The target is 8-oxo-dGTP diphosphatase from Alteromonadales.

Target sequence: MTSIIVNVAVGVIKKNNALFICKRANDQHQGGLWEFPGGKIEAGESVFRALKRELQEEIGITIFSSSELLTIKHDYDDKTVKLNVHVVSNFSGEAHGAEGQDNAWVSIDELDNYEFPAANVDIISAIKAKYI

Starting nanobody (both chains are numbered sequentially): QVQLVESGGGLVQAGGSLRLSCAASRSIPIPDVMGWYRQAPGKQRELVADIRRGGSTNYADSVKGRFTIARDNAKNTAYLQMNSLKPEDTAVYYCNAILYIYADITLWGQGTQVTVSS

A model of the two together, with the target as the first chain:
């Protein structure tokens, strides 16, 4: 059995008690789900370098550091998806939807008012465990 | 390792009913979308119905009012109740699941045959 590992960098952008989230684009099955910004880690790229690249592209900020929150691993048919989740508090620029996506700063207490993909549930739990 | 298992297909007379089940492996997260596609001989696979984890549904026009999709997230299972079956509903029905995980994952079952005799 051959398994391809897809590494993903996920950024929990924190300013005081608020987190920056983006709305997923609608598709034929559904729309309106929210998510933390992030994307695939490219070959030879560290989690931090991937976050720096993705966050500049997606939300227009330049990050200076990040710290690990958790790593999530899910096995599927012929691939494994690994989410490398980091908290980012040290950045410049104003976070916005640089790709035109809806976005919001949401307090940790209000996260339950937003619908997230199932894969993000453990991220939300880890945030609450660390900061509440 | 098979992550979606369909059951409930078979042969039925026109006007009859069948109930399809699709059990997702407990080793995967509860899918964000579950549903069924179907493919008749010589035709392209088409969406029949899907259902989001929160319960909202989508149906093909050809099955509205006759088919009902539901899911039980605790059992990681989706159900398709097919009533008032017609010969044109004859097809292989494939369970489908989608997980939104940055590199979205689409899973397919092996398919179950539904045959509606006139």
């Amino acid at each position: 059995m051959t398994s391809i590992i897809v590494n993903v960098a996920v950024g929990v952008i924190k300013k005081n008690n608020a987190l920056f989230i983006c709305k997923r684009a609608n598709d034929q099955h559904q729309g309106g789900l929210w998510e933390f910004p992030g994307g695939k880690i490219e070959a030879g790229e560290s989690v931090f370098r991937a976050l720096k690249r993705e966050l500049q592209e997606e939300i227009g900020i330049t990050i200076f550091s990040s710290s690990e929150l958790l790593t999530i691993k899910h096995d599927y048919d012929d691939k494994t998806v690994k989410l490398n989740v980091h908290v980012v508090s040290n950045f410049s620029g104003e976070a916005h939807g640089a790709e035109g996506q809806d976005n919001a700063w949401v307090s940790i207490d209000e996260l339950d008012n937003y619908e997230f993909p199932a894969a993000n549930v453990d991220i939300i739990s880890a945030i609450k465990a660390k900061y509440i | 390792q098979v992550q979606l298992v369909e059951s409930g297909g078979g042969l039925v007379q026109a006007g009859g009913s069948l109930r399809l089940s699709c059990a997702a492996s407990r080793s995967i997260p509860i899918p964000d979308v579950m549903g069924w596609y179907r493919q008749a001989p010589g035709k392209q696979r088409e969406l029949v119905a899907d259902i989001r984890r929160g319960g909202s549904t989508n149906y093909a026009d050809s099955v509205k009012g006759r088919f009902t999709i539901a899911r039980d997230n605790a059992k990681n299972t989706a159900y398709l109740q097919m009533n008032s079956l017609k010969p044109e509903d004859t097809a292989v029905y494939y369970c489908n699941a989608i997980l939104y995980i940055y590199a979205d994952i689409t899973l397919w079952g092996q398919g179950t045959q539904v045959t509606v005799s006139s």

All structures and binding outcomes here are computed, with designs compared by a model's interface score rather than by experiment.

## Design 1

Y100K in CDR3 is predicted to bind worse, so the starting nanobody remains the working design. The tyrosine lies against target R24, L33 and P117 and hydrogen-bonds to D27 and Q30. With lysine, the model cannot place the binder reliably. A flexible, positive side chain probably makes a poor substitute for a ring beside the target's arginine.

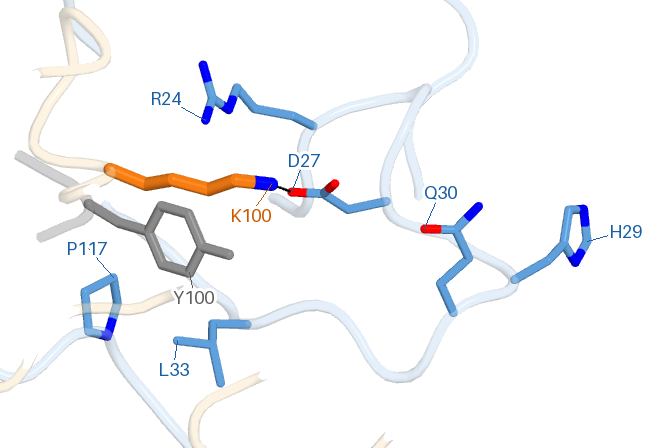
Y100K near target R24, L33 and P117, with the old side chain gray, the new one orange and target residues blue. Here and below, any dashes link polar atoms that lie close in one sampled model; only those that persist from model to model count as bonds in the text.

## Design 2

With A103I in CDR3, the modelled interaction gets stronger, and this becomes the working design. Alanine only grazes target V6 and K40, whereas isoleucine rests against both and reaches V81, probably filling spare room over these strands. Nearby, binder Y102 adds contact with target E35 and F36, while binder I101 trades target H74 and L83 for Y76.

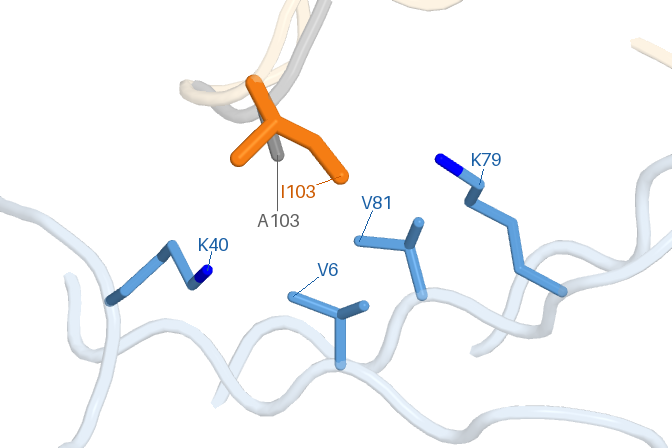
A103I beside target V6, K40 and V81.

## Design 3

L107I in CDR3 leaves the score about level and is not kept. Leucine touches target Y76, while isoleucine finds no consistent partner. Small gains elsewhere, including a backbone hydrogen bond from binder V2 to target D77, may offset the losses.

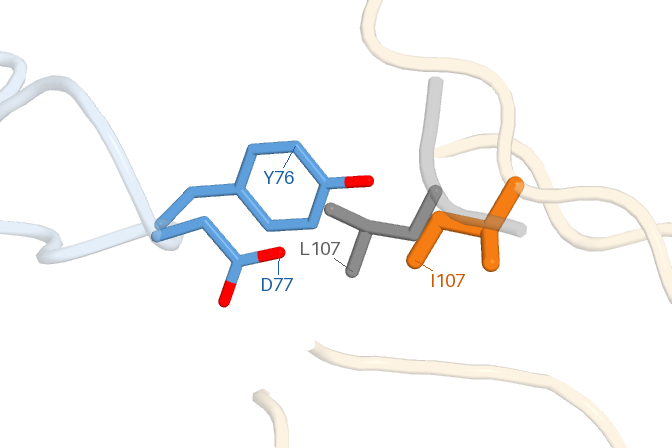
L107I near target Y76 and D77.

## Design 4

P29I/Y100F/I105V is superior by the score and becomes the working design. In CDR1, I29 keeps proline's contact with target H74 and extends to the helix residues A118 and A119. In CDR3, F100 still meets target R24, L33 and P117, suggesting that the hydroxyl is dispensable. Binder V105 retains target Y76 but gives up K79. The added nonpolar contact at 29 could explain the gain, though no substitution is isolated.

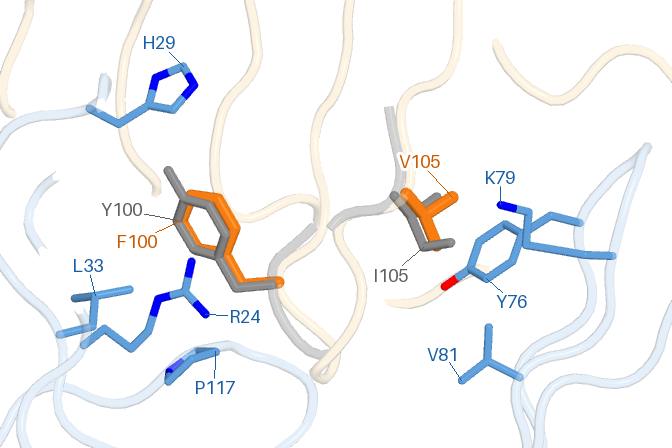
Y100F and I105V with target R24, L33, Y76 and P117.

## Design 5

R53E/I98N/F100Q is expected to hurt greatly and is dropped. No dependable complex emerges. In CDR2, R53 had hydrogen-bonded to the backbone of target F116 and leaned on A118, and glutamate cannot donate such a bond. Glutamine removes the ring at binder 100, while I98 had no regular target contact to lose. Either of the lost interactions could matter.

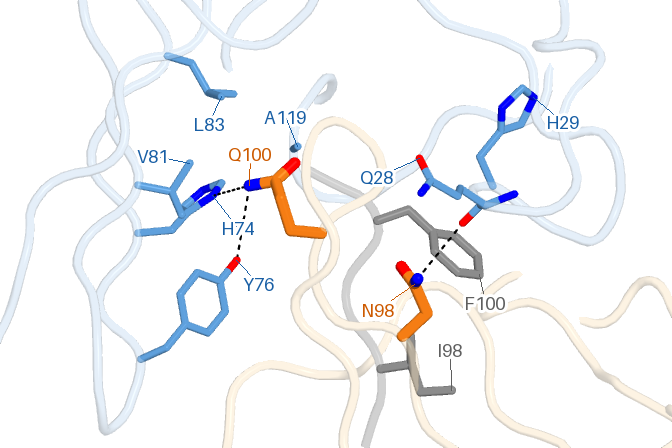
F100Q and I98N, shown with target Q28, H29, H74 and Y76.

## Design 6

R52K/Y102H/V105I is predicted to bind far worse and is set aside. Its placement is uncertain, so only the old contacts offer clues. Binder Y102 had touched target V8, V10, E35, F36, G38 and L83, with hydrogen bonds to N120 and the F36 backbone. Histidine may be too short and polar for that pocket. Lysine at binder 52 could also disturb contact with target H29, while I105 merely restores an earlier residue.

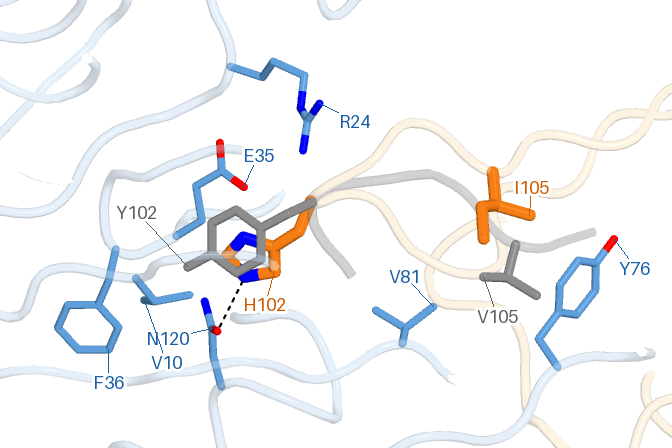
Y102H and V105I with target V10, F36, Y76 and N120.

## Design 7

V33I in CDR1 makes essentially no difference to predicted binding, and the working design stands. Unlike valine, isoleucine reaches target H29, but binder R52 loses its own contact there. The two effects may cancel.

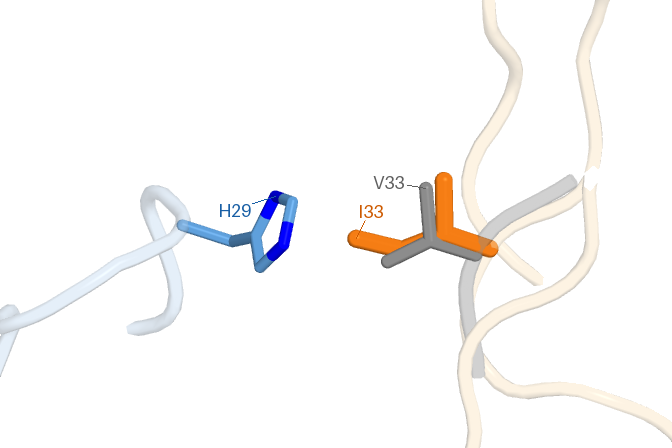
V33I beside target H29.

## Design 8

The modelled interaction gets much weaker with I28D/R52L/I101V, which is discarded. The binder moves: V101 meets target R24 and P117 instead of Y76, V81 and A119, and L52 leaves target H29 for G31, L33 and E115. Binder D28 loses isoleucine's contact with target Y76, and framework Q3 releases both Y76 and D77. Removing nonpolar bulk around Y76 may unseat this side of the interface.

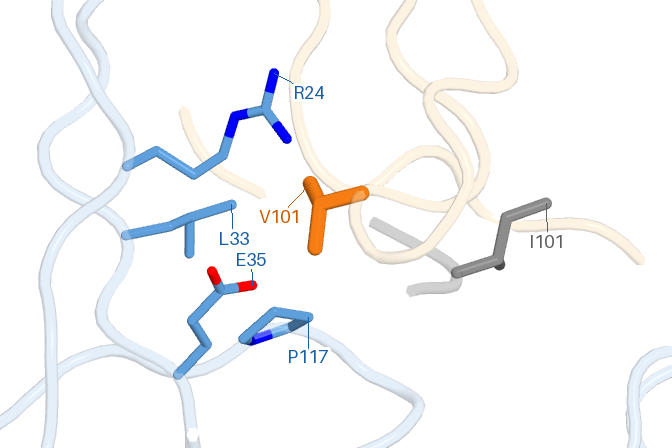
I101V near target R24 and P117, with the old binder laid onto the new pose.

## Design 9

D32E/R52T/I103Y is far inferior by the score and is not adopted. In CDR1, E32 preserves aspartate's contacts with target P117 and the A118 backbone. Binder T52 leaves target H29 and hydrogen-bonds to E115, while binder Y103 adds target K40 and K79 to V6 and V81. Despite these additions, the nanobody sits differently and its Q3 detaches. Fitting the larger ring may force that movement, although the other substitutions could contribute.

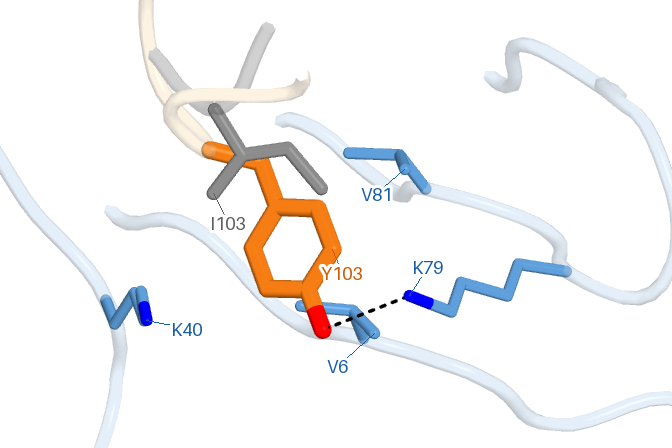
I103Y among target V6, K40, K79 and V81.

## Design 10

R53Y/F100Q/I103R is predicted to bind much worse, leaving the working design unchanged. The model settles on no convincing arrangement. The binder gives up the arginine that bonds to target F116 and the ring against R24, L33 and P117. It also puts a positive charge where isoleucine covered target V6 and V81, close to K40. Each is a plausible liability.

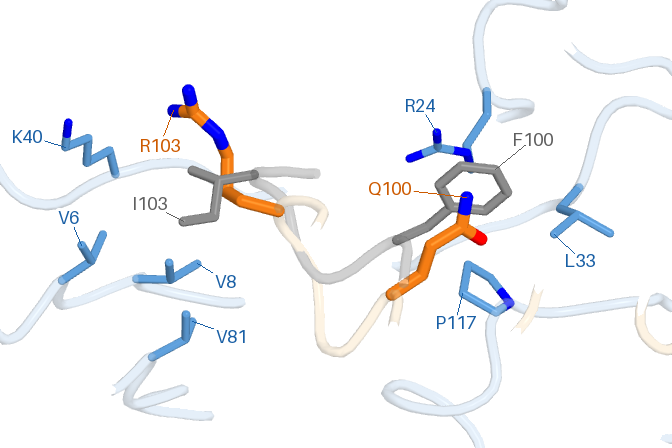
I103R and F100Q near target V6, R24, K40 and P117, with the variant laid onto the earlier design's pose.

## Design 11

R53Y/Y102G/L107F is expected to hurt severely and is dropped. Glycine leaves the tyrosine's pocket largely empty, only brushing target V8 and L83. Binder Y53 loses arginine's hold on target F116 and A118 and just skims E115. Binder F107 keeps leucine's contact with target Y76, but Q3 comes away. The losses at 53 and 102 are the likelier causes.

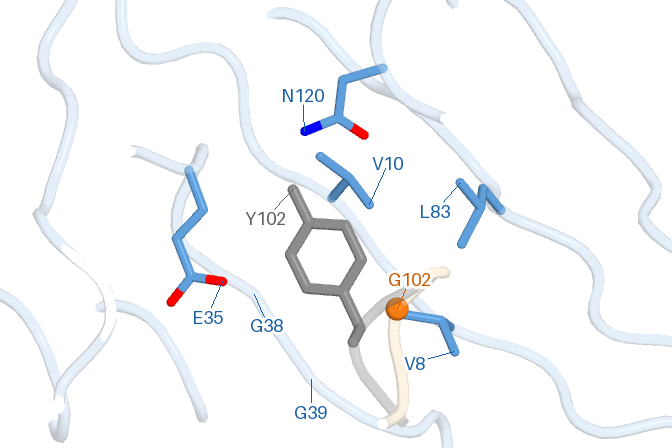
Y102G with target V8, V10, L83 and N120.

## Design 12

V33I/L99V/I101L is predicted to bind better and becomes the working design. In CDR3, L101 keeps target Y76 and V81 and exchanges A119 for H74, while the shorter V99 mostly withdraws from Y76. Binder I33 has no lasting target contact and was neutral alone, which points toward the CDR3 pair. Leucine's shape may suit these strands better, perhaps with room freed at 99.

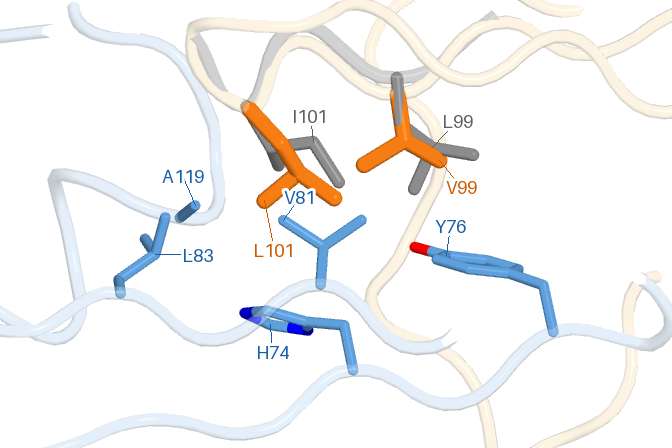
I101L and L99V beside target H74, Y76 and V81.

## Design 13

Y102D/V105I/L107P makes the modelled interaction far weaker and is not kept. The binder has no well-defined position. Aspartate would bring a negative charge into the tyrosine's pocket, near target V8, V10 and the acidic E35. Binder V105 and L107 had both touched target Y76, and proline at 107 may also distort the end of CDR3.

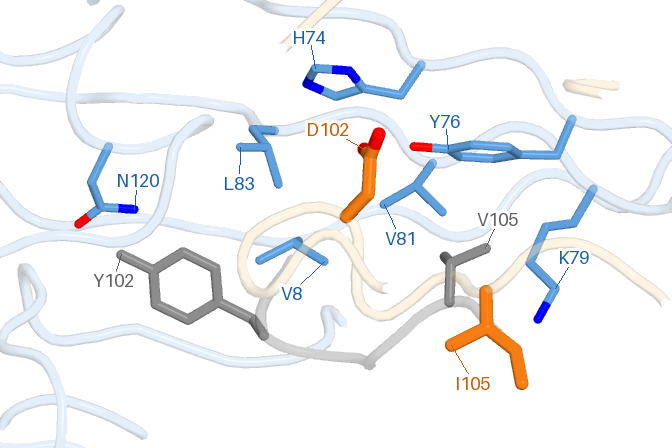
Y102D and V105I near target V8, Y76 and N120, with the variant laid onto the earlier design's pose.

## Design 14

By the score, I28S/G54S/Y102R is greatly inferior, and the working design stays. Binder R102 forms salt bridges with target E35 and E58 but loses tyrosine's contacts with V10, F36 and N120. Binder S28 and Q3 both leave target Y76, while S54 in CDR2, like glycine, only skims target E115. The new charge pairs apparently cannot make up for the combined losses.

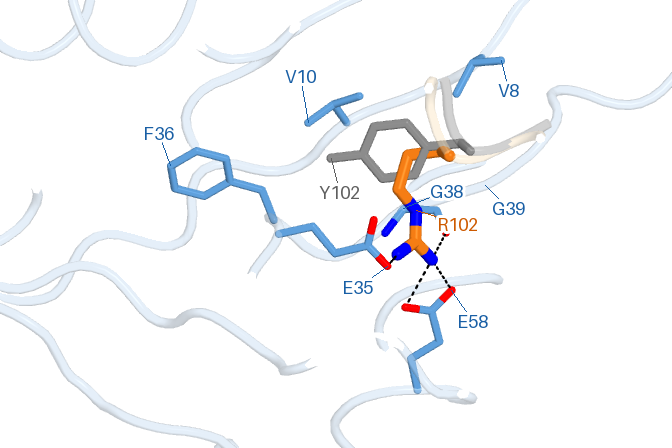
Y102R among target V8, E35, G38 and E58.

## Design 15

D32S/I33T/L107M is predicted to bind far worse and is discarded. Serine loses aspartate's contact with target P117 and its hydrogen bond to the A118 backbone. Binder 33 stays off the target, and M107 still meets target Y76. The nanobody reorients and its Q3 lets go, suggesting that D32 helps hold it in place.

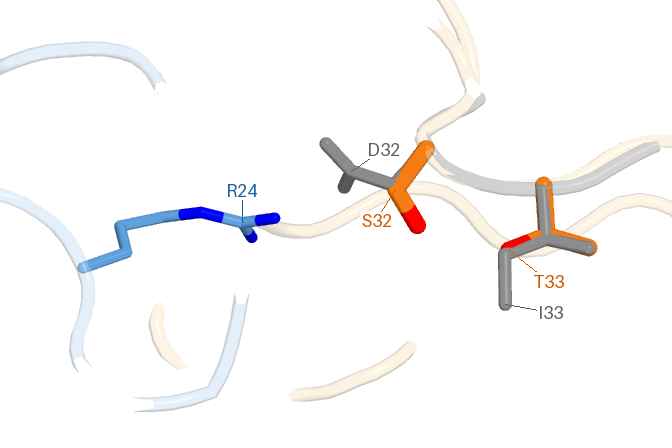
D32S and I33T with target R24, the old binder laid onto the new pose.

## Design 16

I33T/D50H/D104E is expected to hurt badly and is not carried forward. Binder D104 in CDR3 forms a salt bridge with target R24, whereas glutamate only grazes K79 despite having the same charge. The binder is displaced and again loses its Q3 contacts. The bridge may require aspartate's shorter reach. Binder 33 and 50 have no persistent target contact before or after, but could alter loop shape.

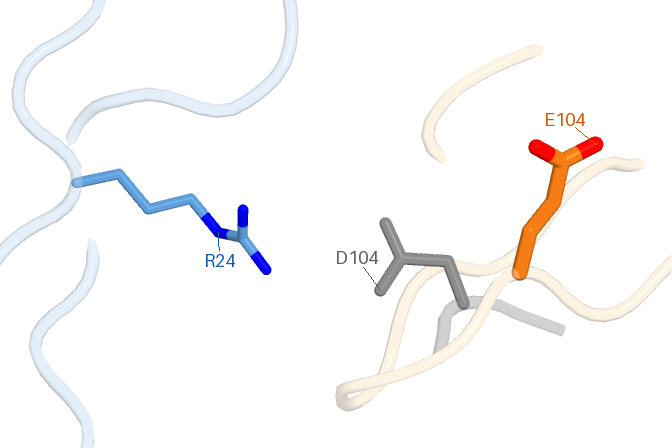
D104E with target R24.

## Design 17

With D32S/R52F/D104N, the modelled interaction gets much weaker, so the working design holds. Binder S32 loses target P117 and A118, and neutral N104 gives up the bridge to target R24. Binder F52 rests on target Q30, which arginine only brushed, but the nanobody moves and its Q3 disengages. Losing both aspartates probably outweighs the new ring contact.

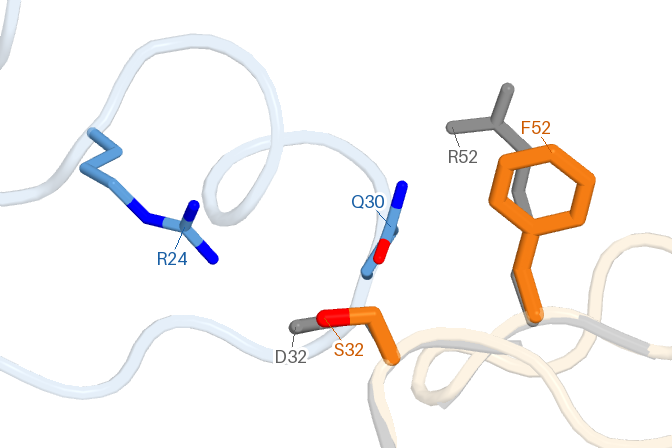
R52F and D32S with target R24 and Q30, the old binder laid onto the new pose.

## Design 18

R53P/V99I/I103L is far inferior by the score and is set aside. Proline loses arginine's contacts with target F116 and A118 and may reshape CDR2. Binder L103 keeps target V6 and V81 but drops K40. Binder I99 makes fuller contact with target Y76, while Q3 leaves Y76 and D77. The change at 53 is the most drastic, though its share is untested.

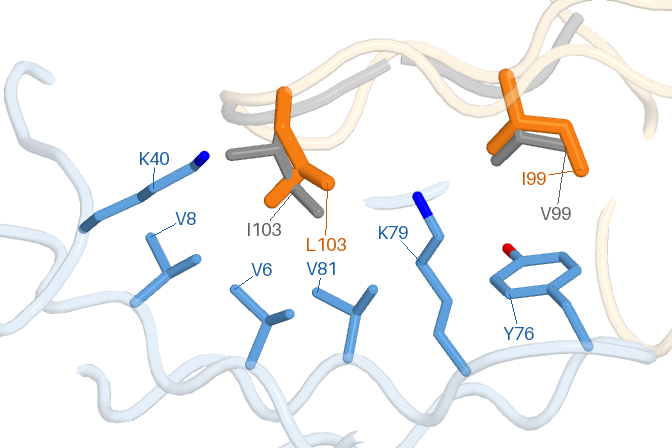
I103L and V99I with target V6, K40, Y76 and V81.

## What the predictions favor

Design 12 is the best overall, carrying P29I/V33I/L99V/Y100F/I101L/A103I/I105V. It is predicted to bind far better than the start, with a moderately confident interface.

Final sequence: QVQLVESGGGLVQAGGSLRLSCAASRSIIIPDIMGWYRQAPGKQRELVADIRRGGSTNYADSVKGRFTIARDNAKNTAYLQMNSLKPEDTAVYYCNAIVFLYIDVTLWGQGTQVTVSS

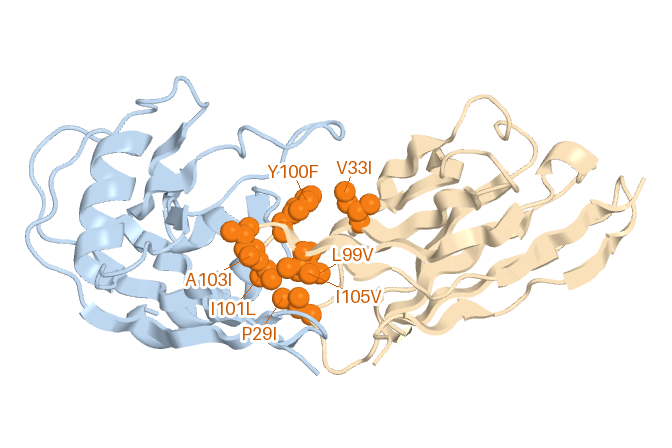
The final complex, with the target pale blue, the binder pale orange and side chains that differ from the start as orange spheres.

The predictions favor a largely nonpolar CDR3. They support an aromatic ring at binder 100 against target R24, L33 and P117, and tyrosine at 102 in the pocket by target V8, V10, F36 and N120. Isoleucine at binder 103, over target V6, K40 and V81, is the only gain shown in isolation. Binder I29 and L101, both against target H74, come from favorable combinations, and binder I28, V105 and L107 supply further nonpolar contact with target Y76.

The favored polar anchors are binder D32 to the target A118 backbone, R53 to the F116 backbone and D104 to R24. Binder Q3 on target Y76 and D77 is a useful sign of fit, since it detaches in every much weaker design that can still be placed.

The predictions argue against lysine at binder 100. They also discourage glutamine there, charged or smaller residues at 102, arginine or tyrosine at 103, and replacing the polar anchors, although that evidence comes only from combined substitutions.